# Editing a nanobody against Bm9891

The surface this nanobody covers on Bm9891, a protein from the Onchocercidae, combines helices, strands and loops. Hydrophobic side chains lie toward its middle, with acidic residues and a lysine around them.

The target sequence, possibly one domain of the protein: MLYVRKRDEQIYTPLHIIPPSLTGFIQAVVEKFGVESDKISGLFKQCTKGVTVKLDDDMLKHYCNEDTFIIDIEQAQDDPSCCTVTLIELPPTHFSQAT

The starting nanobody: QVQLVETGGGLVQPGGSLKLSCAASGSTSGIDTMGWYRQAPGKQRELVATMLDGTVLRSEDSVKGRFTISRDNAKNTVYLQMNSLKPEDTAVYYCNAKDFGYPKGNYWGQGTQVTVSS

Modelled complex:
Amino acid sequence: MLYVRKRDEQIYTPLHIIPPSLTGFIQAVVEKFGVESDKISGLFKQCTKGVTVKLDDDMLKHYCNEDTFIIDIEQAQDDPSCCTVTLIELPPTHFSQAT
Amino acid sequence: QVQLVETGGGLVQPGGSLKLSCAASGSTSGIDTMGWYRQAPGKQRELVATMLDGTVLRSEDSVKGRFTISRDNAKNTVYLQMNSLKPEDTAVYYCNAKDFGYPKGNYWGQGTQVTVSS
């Protein structure tokens, strides 16, 4: 399970990725955000330094340990009938203790 | 760059069966999903079924129990076993493959005609 929020939201939503794989991730995104699975044309992760990589099964096995992300679901630039899904890594939160 | 070639279409009687095949060639190592779409005359192209690796992602309700998608990743080939065919299944069937990477890929075959008629 990992936690996501849209950029303009404050509260995280859990994604139950079962199994912890691209397939499980797609199904969780379809269920939570109403995206059609056949319309997804790209799955990415963006690191805090702005590097964007392809999301894969091994990453999802690692992240499905209560990690947190911003989720971007955007219309694909090359095909407006499709969308891309990006997990955006947040900066480390070791300074984020309450007050 | 990926090229998709469909085979196995044809004319069949209602209640009959066909098996479609779609072979991918070229830069196939990045392909994530493969699947089948269909377009009947005068209608929009619609999803039939898609797979990621060995798992069915989606299969349309109108074909569930009759059509089975399968995939041989070693051959980069997707199949559609079509049973209990109905006249309503008459369409051009298109193979699709997607690479979710960067740069993304979205590839289509030329289509194969399936005609179900008595």

Residues are numbered sequentially along each chain, without an antibody numbering scheme. All structures and binding outcomes here are computed, and none has been measured. Each variant is compared with the parent, the best design so far.

## 1. What do larger aromatics do in CDR3?

The edits are F100Y, G101W and Y102I. Binder Phe100 rests against target Ile26 and the stretch from Ile40 to Leu43, with a backbone hydrogen bond to Leu43. Gly101 grazes target Phe44 and Lys54, and Tyr102 brushes Phe44.

The variant is a poorer predicted binder, with no reliable placement on the target. The added hydroxyl or the bulky tryptophan may crowd the loop.

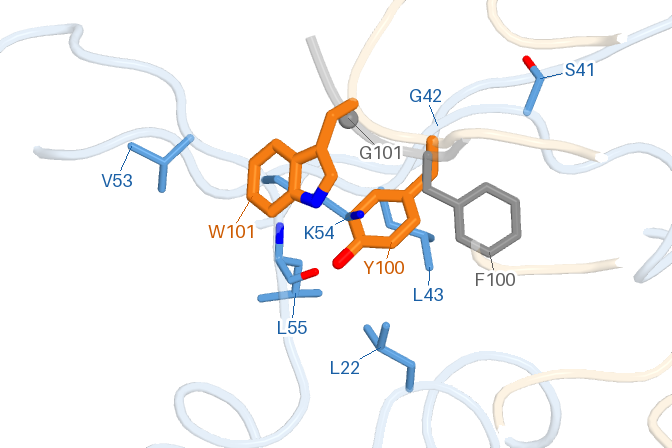
F100Y and G101W overlaid on the parent's pose near target Leu43 and Lys54, with old side chains gray, new ones orange and target residues blue. These views use one predicted model apiece and draw its polar contacts as dashes; the text counts only contacts that most of the models share.

## 2. How does arginine compare with lysine at 104?

K104R comes with T50I and V56F in CDR2. Binder Lys104 lies along target Ser41, Gly42, Phe44 and Thr84 and forms a salt bridge with Asp78. Thr50 and Val56 only skim target Asp38 and Gln27, respectively.

Computed binding is about unchanged. Arg104 keeps the salt bridge, Ile50 settles against target Asp38 and Phe56 stays peripheral. Binder Phe100 loses its Ile26 contact and backbone hydrogen bond, so gains and losses may cancel. The parent stays.

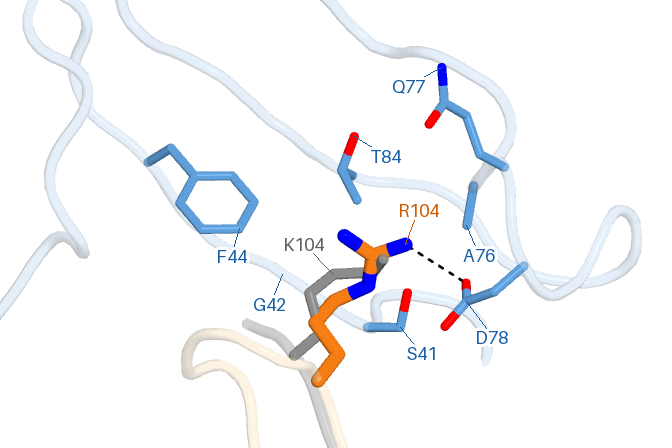
K104R beside target Phe44, Asp78 and Thr84.

## 3. What if an aspartate in CDR1 becomes aromatic?

D32Y replaces the binder's salt-bridge partner for target Lys54, while L52I alters a CDR2 leucine touching target Leu22.

The calculation disfavors the pair and finds no dependable binding mode. Losing the charge pair is a plausible cause, though Ile52 could also contribute.

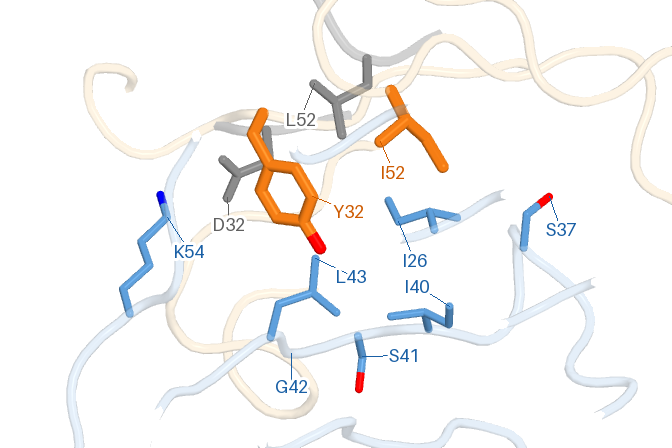
D32Y and L52I overlaid on the parent's pose, with target Ile26, Leu43 and Lys54.

## 4. How does isoleucine at 52 fare with phenylalanine at 101?

L52I again changes the binder's contact with target Leu22. G101F puts a ring where glycine just reaches target Phe44 and Lys54.

This variant is predicted to bind more weakly, and its position is uncertain. Isoleucine branches closer to the backbone than leucine and may fit less well, or position 101 may lack room for a ring.

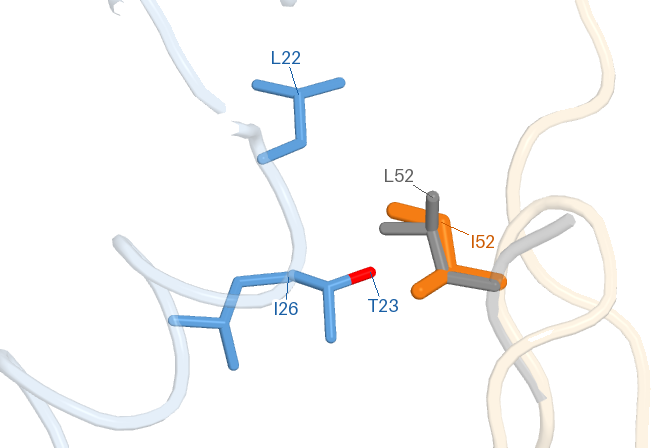
L52I overlaid on the parent's pose near target Leu22, Thr23 and Ile26.

## 5. What does an acid at 101 do?

G101D places a negative charge on the binder near target Lys54. F100Y adds a hydroxyl to the ring lying against target Ile26 and Leu43.

Computed binding goes down, and no clear complex emerges. Any attraction to the lysine may be outweighed by burying a hydroxyl or giving up glycine's backbone freedom.

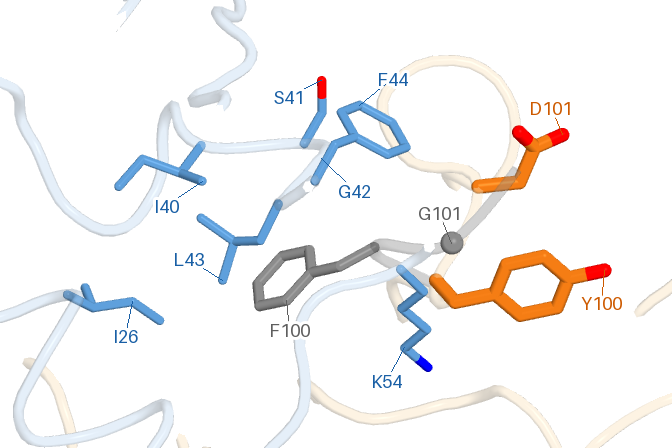
F100Y and G101D overlaid on the parent's pose near target Ile26, Leu43 and Lys54.

## 6. What happens with rings at 103 and 104?

P103Y replaces a binder proline with no lasting target contact. K104H replaces the lysine that runs past target Phe44 and pairs with Asp78.

The result is a better predicted binder, and it becomes the parent. Tyr103 lies against target Phe44, while His104 only grazes target Gln77 and Asp78. Binder Tyr37, Leu57 and Lys98 gain contacts with target Asp38, Ser37 and Ile40, respectively, as Thr55 eases off Thr23. Aromatic packing may more than repay the lost salt bridge, but neither edit is tested alone.

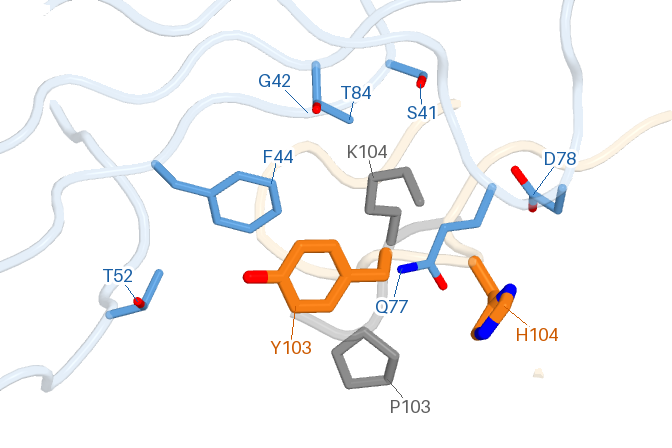
P103Y and K104H with target Phe44, Gln77 and Asp78.

## 7. How do methionine at 32 and isoleucine at 57 fare?

D32M removes the binder charge facing target Lys54. L57I reshapes a CDR2 side chain nestled against target Ile26 and Ser37.

Predicted binding falls sharply, leaving no trustworthy pose. As in variant 3, the missing aspartate is a suspect, although a second edit again clouds the cause.

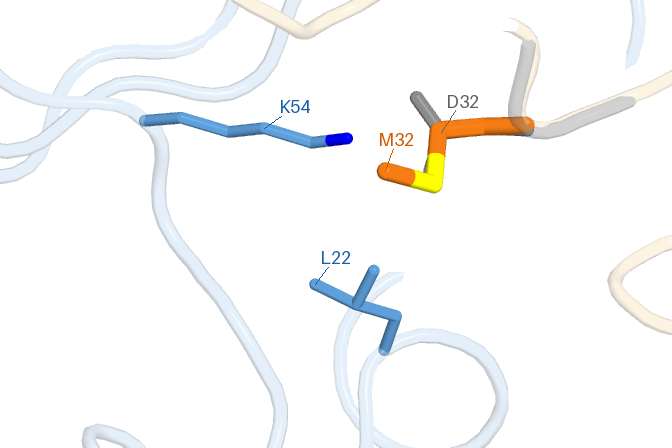
D32M overlaid on the parent's pose near target Leu22 and Lys54.

## 8. What comes of changing two charged residues in CDR2?

D53G removes an acid that has no stable contact in the parent, though it sits near target Asp57 in the starting design. R58K shortens the binder residue that pairs with target Glu36 and Asp38.

The calculation favors this variant, and both edits carry forward. Lys58 keeps the salt bridges, Gly53 has no regular partner, and binder Asp99 picks up a salt bridge with target Lys54. Less repulsion between acids might help, but that is an inference.

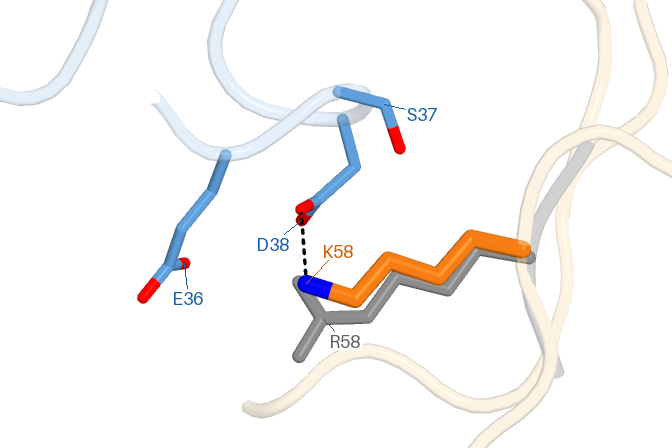
R58K beside target Glu36, Ser37 and Asp38.

## 9. What do amides do at 57 and 99?

L57Q makes the binder's contact with target Ser37 polar. D99N neutralizes a CDR3 residue paired with target Lys54.

The variant is a much poorer predicted binder that cannot be placed with confidence. Losing either leucine's hydrophobic surface or aspartate's charge could account for it.

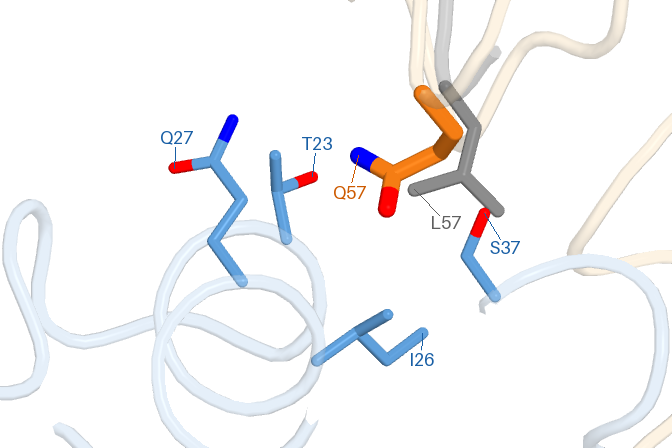
L57Q among target Thr23, Ile26, Gln27 and Ser37.

## 10. What about asparagine at 55 and 104?

T55N changes a binder residue that brushes target Thr23. H104N replaces the histidine, which in the current parent touches and hydrogen bonds to target Asp78.

The prediction hardly moves, and the parent is kept. Asn55 has no persistent contact, and Asn104 stays against target Asp78 without the hydrogen bond. That bond therefore seems dispensable.

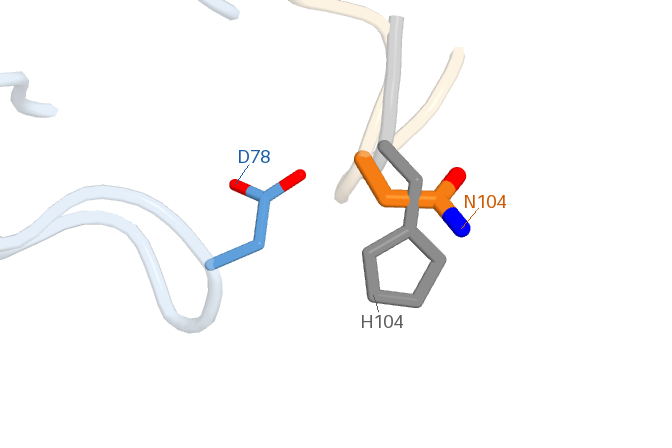
H104N next to target Asp78.

## 11. What if CDR3 is stiffened?

G101P and Y102V introduce residues that restrict the binder's backbone. The glycine lightly touches target Phe44 and Lys54, and the tyrosine skims target Ser41 and Phe44.

Computed binding drops steeply, with no settled orientation. Such light contacts explain little, so the loop may need a shape that proline forbids.

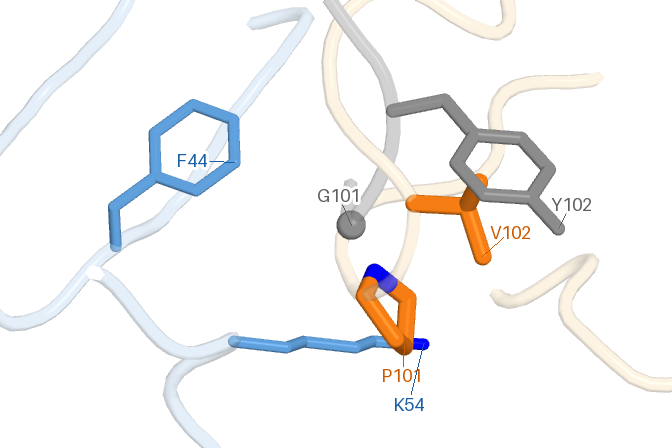
G101P and Y102V overlaid on the parent's pose near target Phe44 and Lys54.

## 12. What do smaller side chains do at 32 and 100?

D32A trims away the binder's salt bridge to target Lys54. F100L replaces the ring that spans target Ile26 and Ile40 through Leu43.

This variant is predicted to bind far more weakly. Leu100 retains the backbone hydrogen bond and contacts with target Ser41 to Leu43, but no longer reaches Ile26 or Ile40. Ala32 is out of steady contact, and binder Asp99 also loses its salt bridge to Lys54. Reduced packing and lost charge pairing probably both matter.

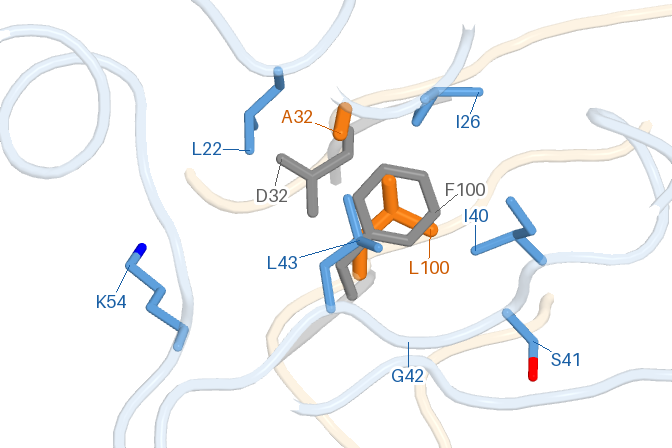
F100L and D32A with target Ile26, Ile40, Leu43 and Lys54.

## 13. How do long, flexible side chains fare at 52 and 101?

L52M changes the binder leucine resting on target Leu22 and Thr23. G101R and Y102V alter the CDR3 residues that graze target Phe44, with Gly101 also near Lys54.

The calculation strongly disfavors the combination and gives no credible pose. Arginine could repel the target's lysine, but uncharged replacements also appear in losing variants, so losing glycine is the simpler guess.

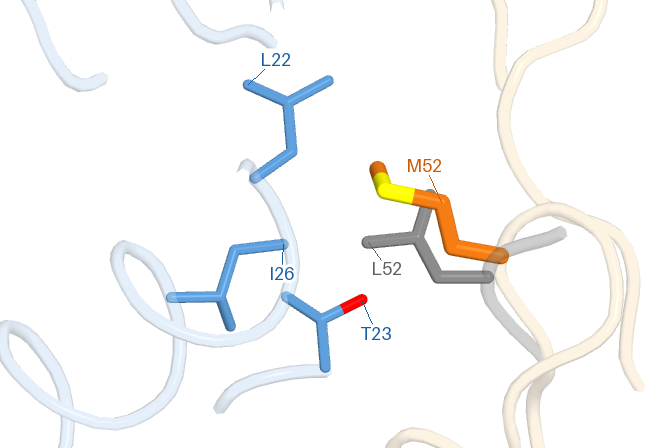
L52M against target Leu22, Thr23 and Ile26.

## 14. What happens when glutamine at 57 joins tyrosine at 101?

L57Q again replaces the binder leucine touching target Ser37, and G101Y adds a ring near target Phe44 and Lys54.

Predicted binding is much weaker, and the docking is unresolved. Each position has been changed in other losing variants, so either could be responsible.

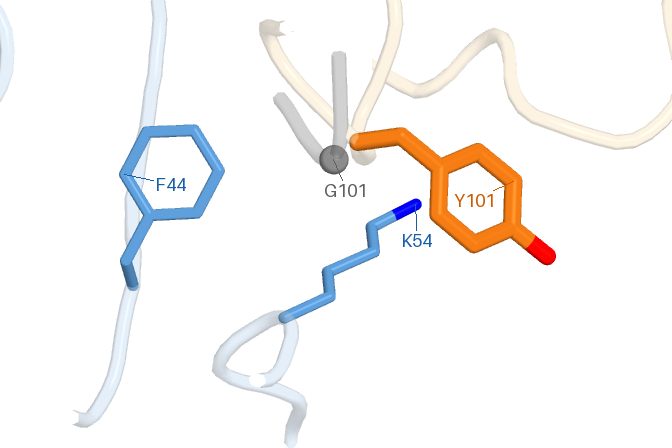
G101Y overlaid on the parent's pose near target Phe44 and Lys54.

## 15. What does one edit in each CDR do?

The edits are G30S, T55I and Y102N. Binder Gly30 makes a backbone hydrogen bond to target Lys54, Thr55 brushes target Thr23, and Tyr102 skims target Ser41 and Phe44.

The variant is predicted to bind more tightly and becomes the parent. Ser30, Ile55 and Asn102 touch the same partners only lightly, and binder Asp99 loses its salt bridge. The contacts do not explain the gain, though position 102 evidently needs no ring.

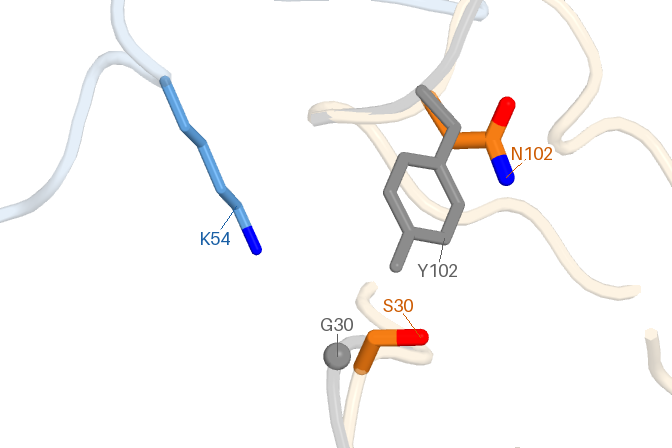
Y102N and G30S with target Lys54.

## 16. What follows a charge reversal at 58?

K58D reverses the binder charge paired with target Asp38. D99Q changes a residue now just grazing target Ser41 and Lys54, and F100S removes the ring against target Ile26 and Leu43.

Computed binding goes far down, with no convincing complex. An acid facing an acid and a vacated hydrophobic site are both likely costs.

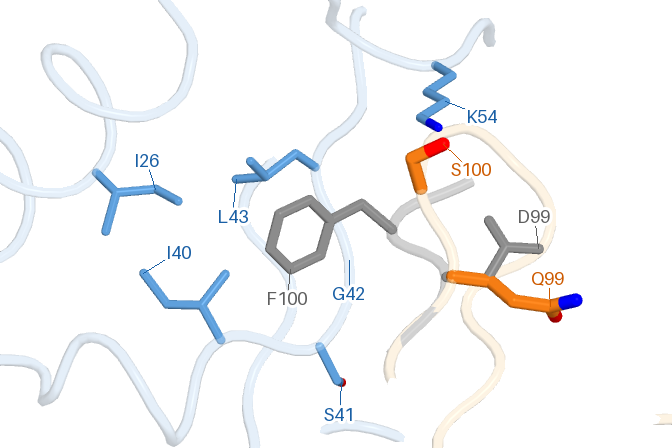
F100S and D99Q overlaid on the parent's pose near target Ile26, Leu43 and Lys54.

## 17. How does glutamine at 100 fare alongside edits at 50 and 104?

F100Q makes the binder's contact with target Ile26 and Leu43 polar. T50D adds a charge where threonine skims target Asp38, and H104G removes the side chain bonded to target Asp78.

This is a far poorer predicted binder, and its placement is unreliable. Losing the ring and crowding like charges may both contribute.

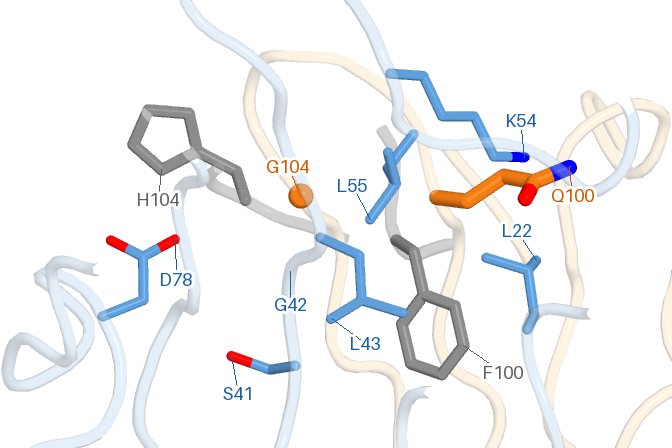
F100Q and H104G overlaid on the parent's pose near target Leu43 and Asp78.

## 18. What do two isoleucines do in CDR2?

T50I enlarges the binder residue grazing target Asp38. V56I enlarges one with no consistent target contact.

The calculation rates variant and parent about equally, so neither edit is kept. Ile50 presses against target Asp38, as in variant 2, and Ile56 remains uninvolved. Hydrophobic bulk beside a charged residue probably offers little.

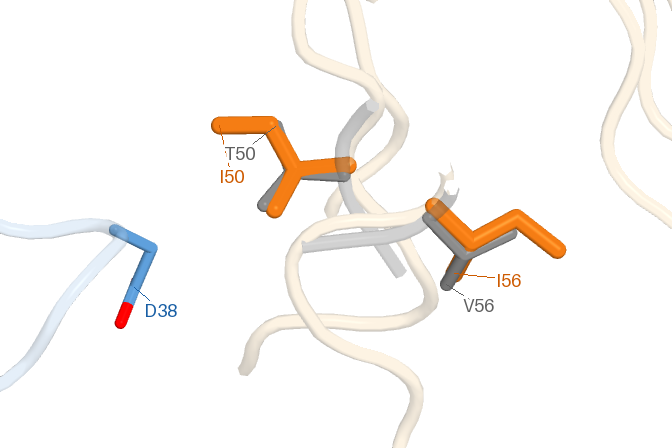
T50I and V56I with target Asp38.

## What does this target want from a binder?

The best design is variant 15, which carries G30S, D53G, T55I, R58K, Y102N, P103Y and K104H. It is a far better predicted binder than the start, with a confidently modelled interface.

Its sequence: QVQLVETGGGLVQPGGSLKLSCAASGSTSSIDTMGWYRQAPGKQRELVATMLGGIVLKSEDSVKGRFTISRDNAKNTVYLQMNSLKPEDTAVYYCNAKDFGNYHGNYWGQGTQVTVSS

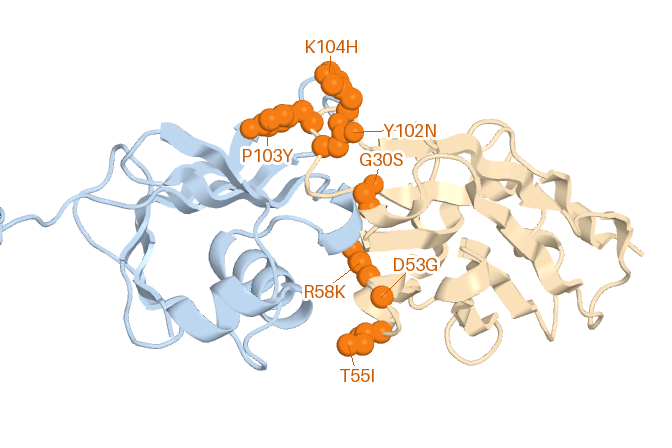
The final complex, with the target pale blue, the binder pale orange and side chains that differ from the start as orange spheres.

The predictions favor a hydrophobic center. Binder Phe100 covers target Ile26 and Ile40 to Leu43, Tyr103 meets target Phe44, and Leu52 and Leu57 rest on the target's helices.

Around that center, they favor complementary polar groups. Binder Asp32 pairs with target Lys54, and position 58 presents a positive charge to target Asp38, which also contacts binder Tyr37, Leu47 and Lys98. His104 and Asn106 hydrogen bond to target Asp78 and Asp79, though position 104 appears to accept several polar side chains.

The calculations argue against placing acids beside target Asp38 and against replacing binder Asp32, Leu52, Leu57, Phe100 or Gly101. Every variant that changes one of those five is a poorer predicted binder, but edits always come in groups, so each individual preference remains an inference.